# Minibinder variants against an SPW repeat protein

The target was an SPW repeat protein from Planctomycetaceae.

Target sequence: MQGFVKFNKGVMSMPKPIKAWLFVLIFFNGFTPILFLHHTEAQATLAAIFGAALLMSFLTARFGFTRILGLGHILWIPLVGWLAMRLNQIPPDDSFGLWVRGVIVVNSLSLIMDIIDVIRYARGDHKELVPDL

Starting binder: GEEIEIIIEFLEHYIDQLDLALIFFKFIYKNMSKDDEDAPRAKKVIKIVKKIRKIMKKIIKKLKKELEKN

Predicted starting complex, target first:
Amino acid sequence: MQGFVKFNKGVMSMPKPIKAWLFVLIFFNGFTPILFLHHTEAQATLAAIFGAALLMSFLTARFGFTRILGLGHILWIPLVGWLAMRLNQIPPDDSFGLWVRGVIVVNSLSLIMDIIDVIRYARGDHKELVPDL
Amino acid sequence: GEEIEIIIEFLEHYIDQLDLALIFFKFIYKNMSKDDEDAPRAKKVIKIVKKIRKIMKKIIKKLKKELEKN
Repeated sequence: MQGFVKFNKGVMSMPKPIKAWLFVLIFFNGFTPILFLHHTEAQATLAAIFGAALLMSFLTARFGFTRILGLGHILWIPLVGWLAMRLNQIPPDDSFGLWVRGVIVVNSLSLIMDIIDVIRYARGDHKELVPDL
Repeated sequence: GEEIEIIIEFLEHYIDQLDLALIFFKFIYKNMSKDDEDAPRAKKVIKIVKKIRKIMKKIIKKLKKELEKN
């Protein structure tokens, strides 16, 4: 429970451009899957974001609000791969098809940034990103 | 005291997220085709989010009143 509170306070303390990007991620992975919920792709996306929330809360509790949180979205690796494999069965001519492609794009960009954060953490950058959490 | 202030802060943050989400849900719904199988759920979701937002605002008002008493 302390990790959940600390993680959320950390996110709320980020610069405005970072919070805007985080909203984009939550919109594609948390809000919009509810609209498409009868699709297996949306159910998998929701499961992954719930898993990410739990993992990031644990990482924050164990290691602090640090660049280690780049590991928080590891479930997006198999999710993006699976969604990409299904694209030939999902035409881009309706809202669902566009949504799937949006998830692939935004989650892939996030994973690139996550890899950079994990590398920096592994090289010694362990500092808390927000002081006095 | 401090716990109430934290809860208010979180609720205000989540309301901001719901407000942004509502703008985009309405845009998505407006641009869905009439035959889109997801359109009925989109309409229902918009209604539910509006209700949740209203409840959260009432809770914030009560918590701020409680904070002023202490």

All structures here were predicted, and every binding outcome was computed from their interfaces rather than measured.

## 1. Positions 20 and 42

Replacing binder leucine 20 with isoleucine and alanine 42 with valine made predicted binding fall sharply. Leu20 had rested against target Phe23, while Ala42 grazed target Leu35. The variant had no reliable pose, and neither replacement could be blamed individually.

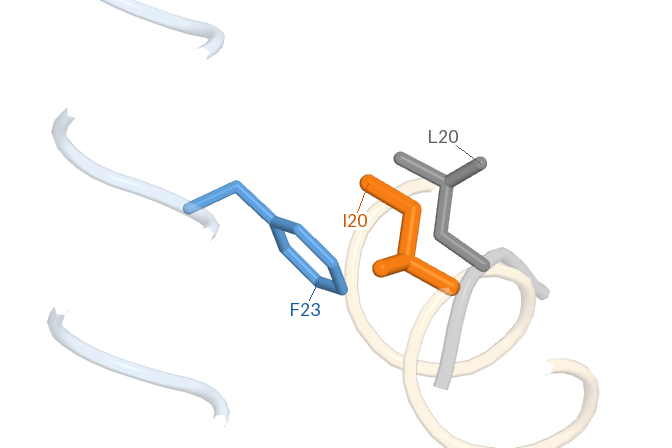
Leucine 20 to isoleucine, overlaid on the earlier pose near target Phe23, with the old side chain gray, the new orange and target residues blue. Dashes in these pictures mark polar contacts in a single prediction; the text follows the consensus of the predictions, so the two can differ.

## 2. Position 24

With binder phenylalanine 24 changed to isoleucine, the modelled association deteriorated greatly, leaving no dependable pose. Phe24, in the first helix, had packed against target Phe23 and Phe27. Isoleucine is also hydrophobic, so the ring's broad, flat surface probably mattered.

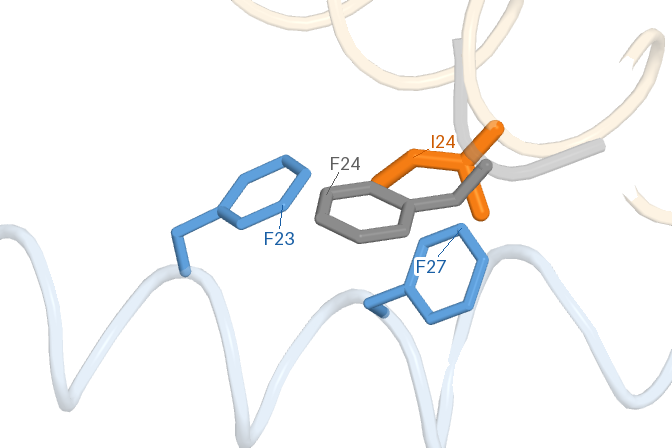
Phenylalanine 24 to isoleucine, with target Phe23 and Phe27.

## 3. Positions 9, 10, 14 and 25

For glutamate 9 to aspartate, phenylalanine 10 to tryptophan, tyrosine 14 to tryptophan and phenylalanine 25 to asparagine, the computed verdict was much worse binding, with no credible placement. Binder Glu9 had touched target Met12, Phe10 had covered target Val5, Asn8, Lys9 and Met12, and Tyr14 had hydrogen-bonded to target Asn8. Polar asparagine seemed a poor substitute for binder Phe25 against target Phe27, Phe31, Thr32 and Leu35, though its effect was not isolated.

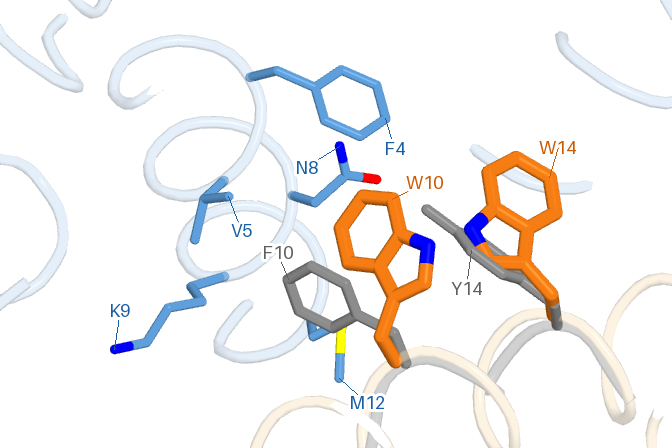
Phenylalanine 10 and tyrosine 14 to tryptophan, overlaid on the earlier pose near target Val5, Asn8 and Met12.

## 4. Position 13

Modeling suggested that, upon changing histidine 13 to tyrosine, the binder retained about the same affinity. Both rings packed against target Met12, and the larger one found no additional partner. The starting binder remained the working design.

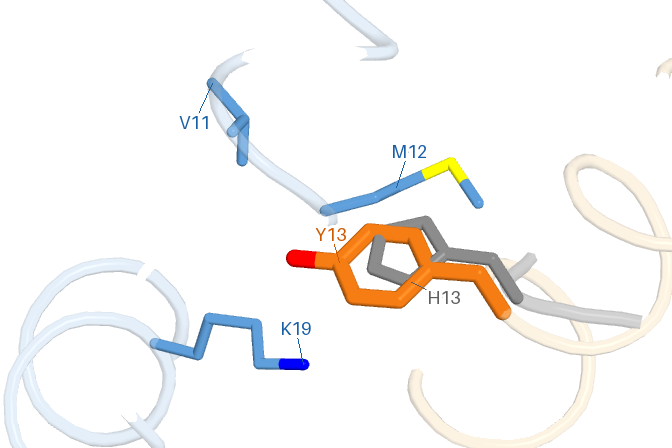
Histidine 13 to tyrosine, with target Val11, Met12 and Lys19.

## 5. Position 39

The binder with alanine 39 changed to histidine was predicted to outbind the working design by a wide margin, and replaced it. Neither side chain at this second-helix position touched the target steadily. Binder Asp36 gained a hydrogen bond to the backbone of target Ser95, while binder Gln17, Ile28 and Asp38 lost contacts with target Phe31, Leu35 and His39, respectively. These shifts did not clearly explain the gain.

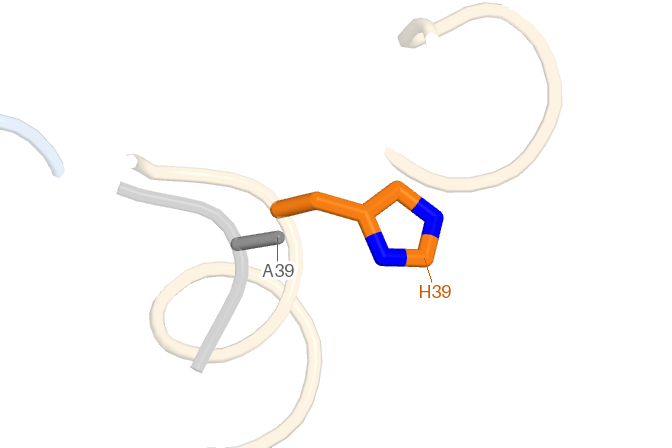
Alanine 39 to histidine, with no target residue near enough to draw.

## 6. Positions 9, 17, 25 and 41

Following glutamate 9 to lysine, glutamine 17 to aspartate, phenylalanine 25 to leucine and arginine 41 to glutamate, the complex showed severely impaired predicted binding and no settled pose. Binder Arg41 had packed against target Leu35 and His38 and hydrogen-bonded to the latter. Reversing its charge, removing the binder's Phe25 ring or placing an acid beside target Phe23 could each have contributed.

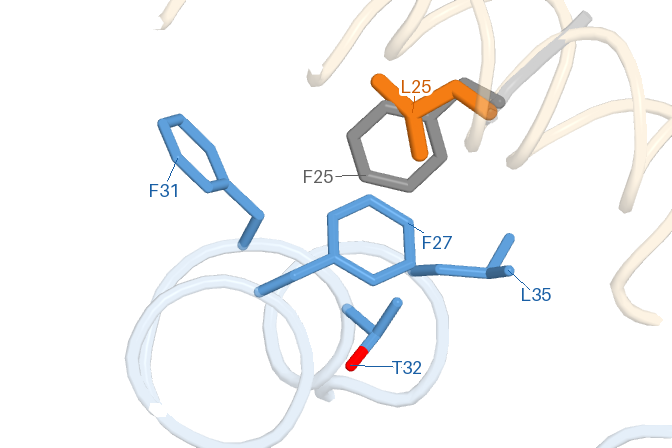
Phenylalanine 25 to leucine, overlaid on the earlier pose near target Phe27, Phe31, Thr32 and Leu35.

## 7. Positions 6 and 36

Changing binder isoleucine 6 to methionine and aspartate 36 to asparagine sent predicted binding far down, with no trustworthy pose. Ile6 had packed against target Lys9, and Asp36, in the binder's loop, had hydrogen-bonded to target Ser95. Neutral asparagine may have accepted those bonds less well, but the more flexible methionine was also a possible cause.

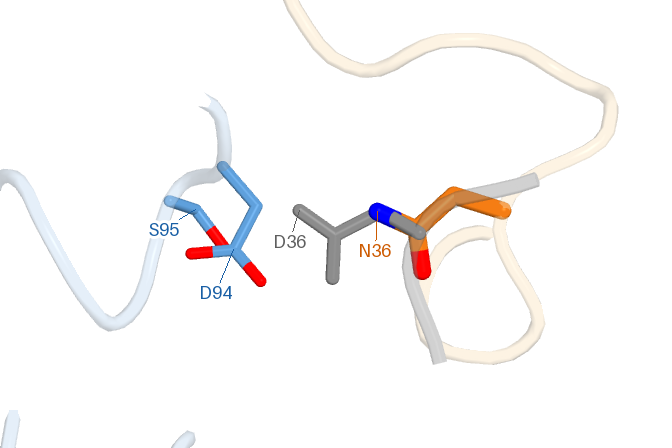
Aspartate 36 to asparagine, overlaid on the earlier pose near target Asp94 and Ser95.

## 8. Position 41

With binder arginine 41 changed to tryptophan, the modelled association weakened drastically and the pose became uncertain. Arginine's flexible stem and charged tip had allowed both packing on target Leu35 and hydrogen bonding to target His38. A rigid, bulky ring probably could not do both.

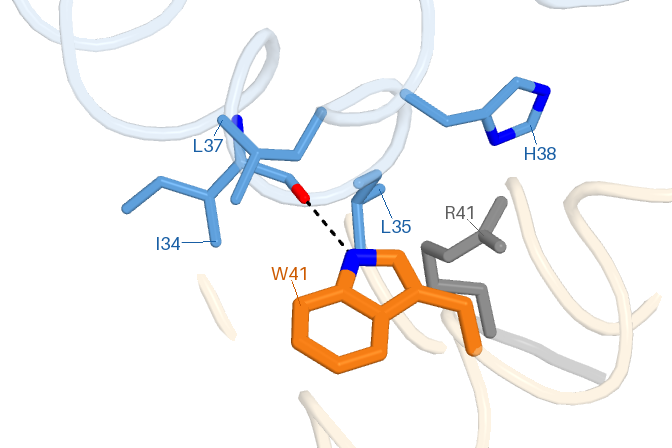
Arginine 41 to tryptophan, with target Ile34, Leu35, Leu37 and His38.

## 9. Positions 10, 20, 28 and 41

For phenylalanine 10 to valine, leucine 20 to isoleucine, isoleucine 28 to methionine and arginine 41 to lysine, the predicted verdict was far poorer binding. No reliable complex emerged, although every replacement preserved hydrophobicity or charge. The binder's fit against target Met12, Phe23, Phe27 or His38 may have depended on side-chain shape too.

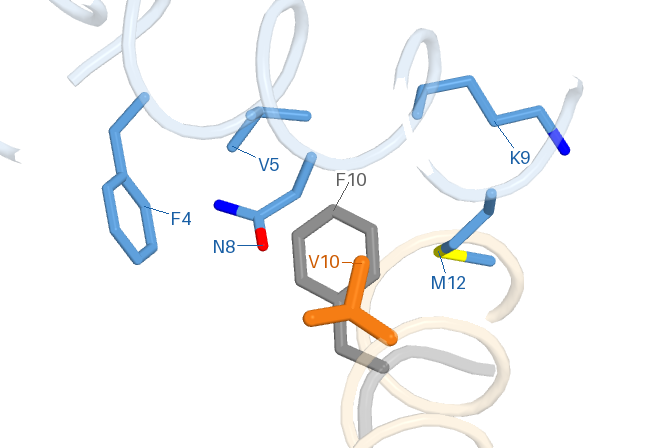
Phenylalanine 10 to valine, with target Val5, Asn8, Lys9 and Met12.

## 10. Positions 10, 21, 37 and 41

Modeling suggested that, upon changing phenylalanine 10 to tryptophan, alanine 21 to lysine, glutamate 37 to serine and arginine 41 to glutamate, the binder lost much affinity and any dependable pose. Binder Ala21 had sat against target Phe27 and Phe31, where a long, charged lysine plausibly fitted badly. The accompanying replacements left that explanation unconfirmed.

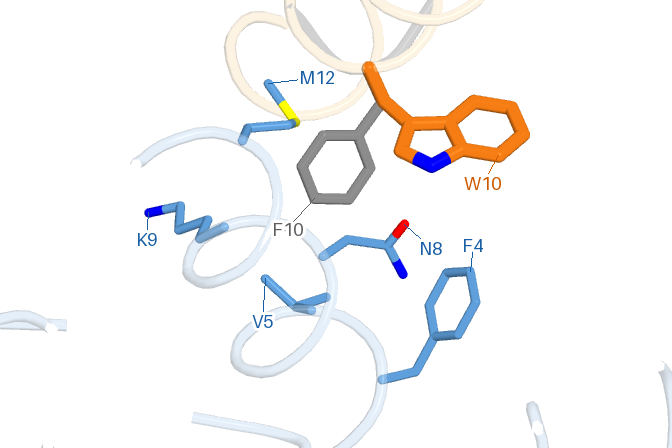
Phenylalanine 10 to tryptophan, overlaid on the earlier pose near target Val5, Asn8, Lys9 and Met12.

## 11. Positions 17 and 20

The binder with glutamine 17 to valine and leucine 20 to threonine underperformed the working design in the predictions. Both positions still touched target Phe23, binder Ala21 joined them, and Val17 also reached target Phe31. The added contacts did not explain the decline, but both new side chains branch near the backbone, which may have suited the helix less well.

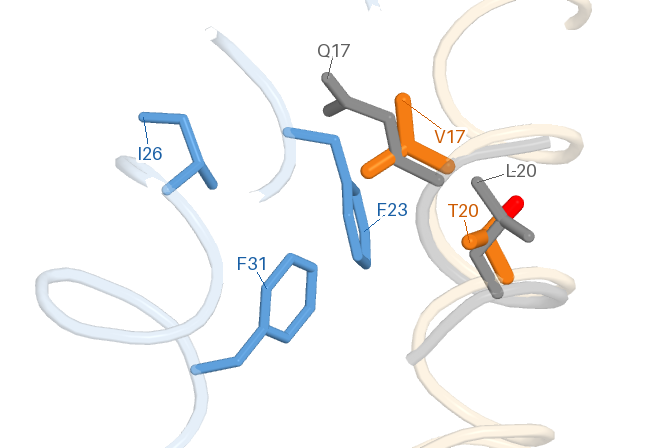
Glutamine 17 to valine and leucine 20 to threonine, with target Phe23, Ile26 and Phe31.

## 12. Positions 13, 14, 18 and 41

Following histidine 13 to lysine, tyrosine 14 to asparagine, leucine 18 to glutamate and arginine 41 to tyrosine, predicted binding was badly impaired, with no convincing placement. Binder Leu18 had packed on target Phe31, an unpromising neighbor for an acid. The binder's hydrogen bonds to target Asn8 and His38 were also at risk, so no single cause stood out.

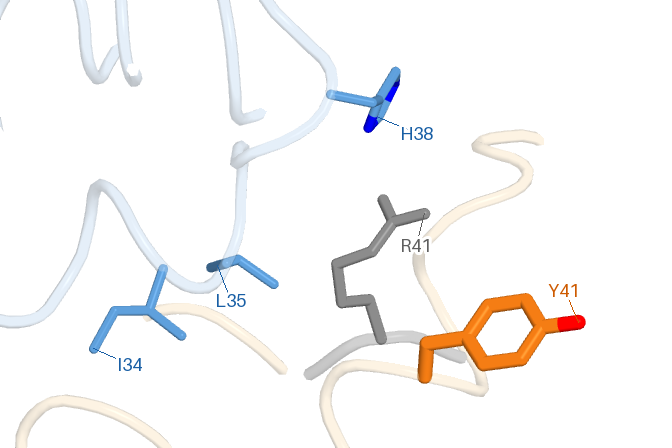
Arginine 41 to tyrosine, overlaid on the earlier pose near target Ile34, Leu35 and His38.

## 13. Position 37

When binder glutamate 37 was changed to proline, predicted binding stayed about level. This loop position lost its hydrogen bonds to target His38 and His39, and proline made no steady contact, suggesting those bonds were dispensable. The working design kept glutamate.

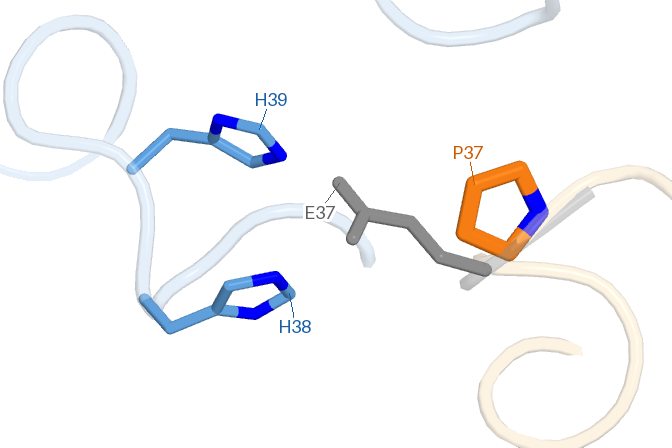
Glutamate 37 to proline, with target His38 and His39.

## 14. Positions 10 and 13

With phenylalanine 10 to isoleucine and histidine 13 to tyrosine, the modelled association improved, and both replacements entered the working design. Binder Ile10 kept target Val5, Asn8 and Met12 but released Lys9, while Tyr13 reached beyond Met12 to target Val11 and Lys19. Binder Tyr14 gained packing on target Asn8, and Ala21 on target Phe23. Tyr13 alone had been neutral in the starting binder, so the smaller Ile10 may have let the helix settle differently.

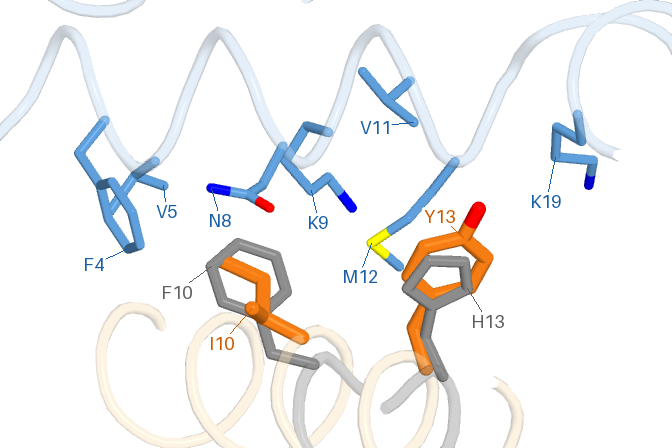
Phenylalanine 10 to isoleucine and histidine 13 to tyrosine, with target Val5, Asn8, Val11, Met12 and Lys19.

## 15. Positions 14 and 20

For tyrosine 14 to histidine and leucine 20 to arginine, the computed verdict was greatly worsened binding. Binder His14 kept the hydrogen bond to target Asn8 but lost the packing. Binder Arg20 still touched target Phe23, whereas Ala21 no longer did. Poorer packing or the new charge on this nonpolar patch may have been responsible.

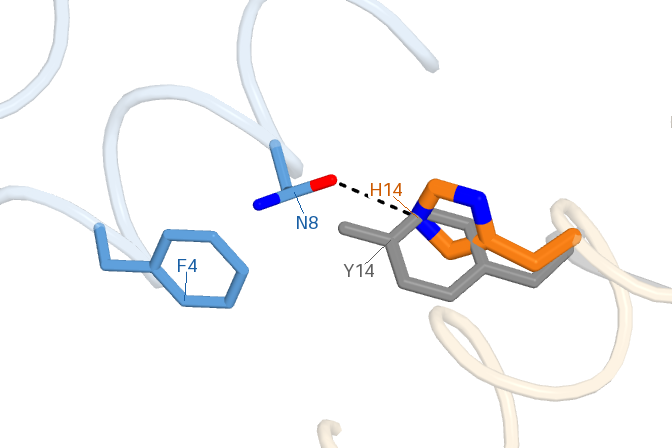
Tyrosine 14 to histidine, with target Phe4 and Asn8.

## 16. Positions 20, 36, 37 and 43

Modeling suggested that, upon changing leucine 20 to glycine, aspartate 36 to histidine, glutamate 37 to proline and lysine 43 to leucine, the binder lost affinity. Gly20 only brushed target Phe23, and binder His36, Pro37 and Leu43 made no steady contact. Binder Ala21 lost target Phe23 and Phe27, and binder Phe24 lost Phe23. This thinner packing and the missing bonds to target Ser95 probably outweighed a new contact between binder Tyr14 and target Phe4.

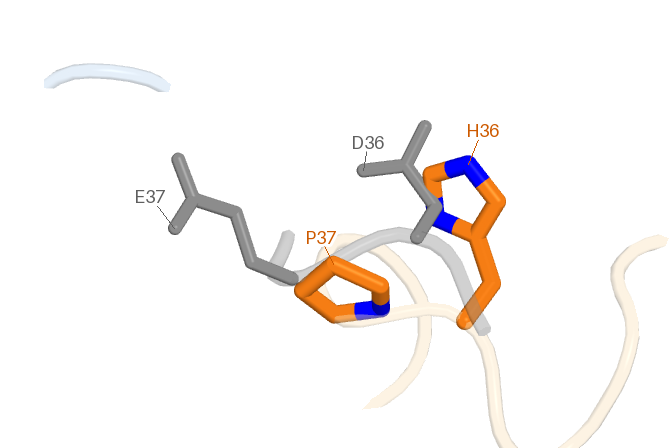
Aspartate 36 to histidine and glutamate 37 to proline, with the old binder overlaid on the new pose and no target residue near enough to draw.

## 17. Positions 9, 17, 18 and 42

The binder with glutamate 9 to alanine, glutamine 17 to leucine, leucine 18 to tyrosine and alanine 42 to valine was predicted to outbind the working design, and all were kept. Ala9 still grazed target Met12, Leu17 lightly touched target Ile26 as well as Phe23 and Phe31, and Tyr18 maintained packing on Phe31. Binder Val42 packed against target Leu35, which alanine had scarcely reached. Better nonpolar coverage was a plausible reason, though no replacement could take individual credit.

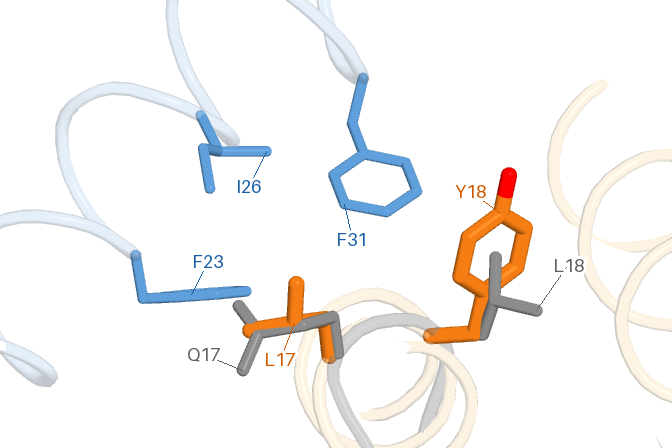
Glutamine 17 to leucine and leucine 18 to tyrosine, with target Phe23, Ile26 and Phe31.

## What the predictions favored

That variant was the best overall, with a confidently modelled interface and far better predicted binding than the start.

Final binder: GEEIEIIIAILEYYIDLYDLALIFFKFIYKNMSKDDEDHPRVKKVIKIVKKIRKIMKKIIKKLKKELEKN

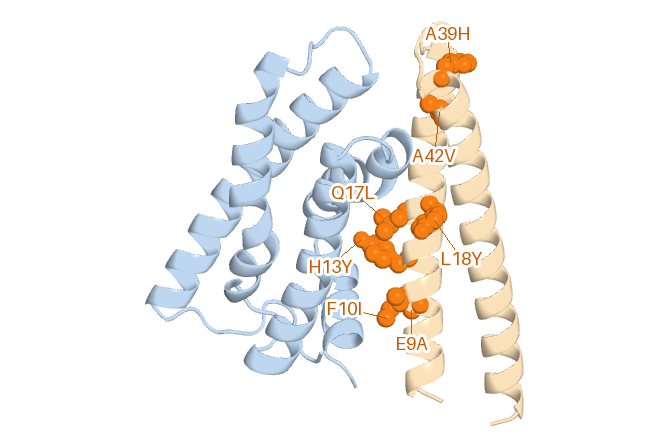
The final complex, with the target pale blue, the binder pale orange and side chains differing from the start as orange spheres.

The predictions favored a nonpolar first-helix face against target Phe23, Phe27 and Phe31: leucine at binder position 20, small alanine at 21, aromatic rings at 18, 24 and 25, and isoleucine at 28. Binder Ile10, Tyr13 and Tyr14 covered the target's Phe4 to Met12 stretch, with Tyr14 both packing on and hydrogen-bonding to Asn8. In the second helix, binder Val42 and Val45 met target Leu35, Arg41 lay against target His38, and Asp38 bonded to target Ser95. Binder His39 helped without steady contact.

The clearest replacements to avoid were isoleucine at binder position 24 and tryptophan at 41, each very costly alone. Every variant that altered binder Leu20, Phe25, Asp36 or Arg41, or put a charge against the target's phenylalanines, was also predicted to bind worse, although that evidence came mostly from combined replacements.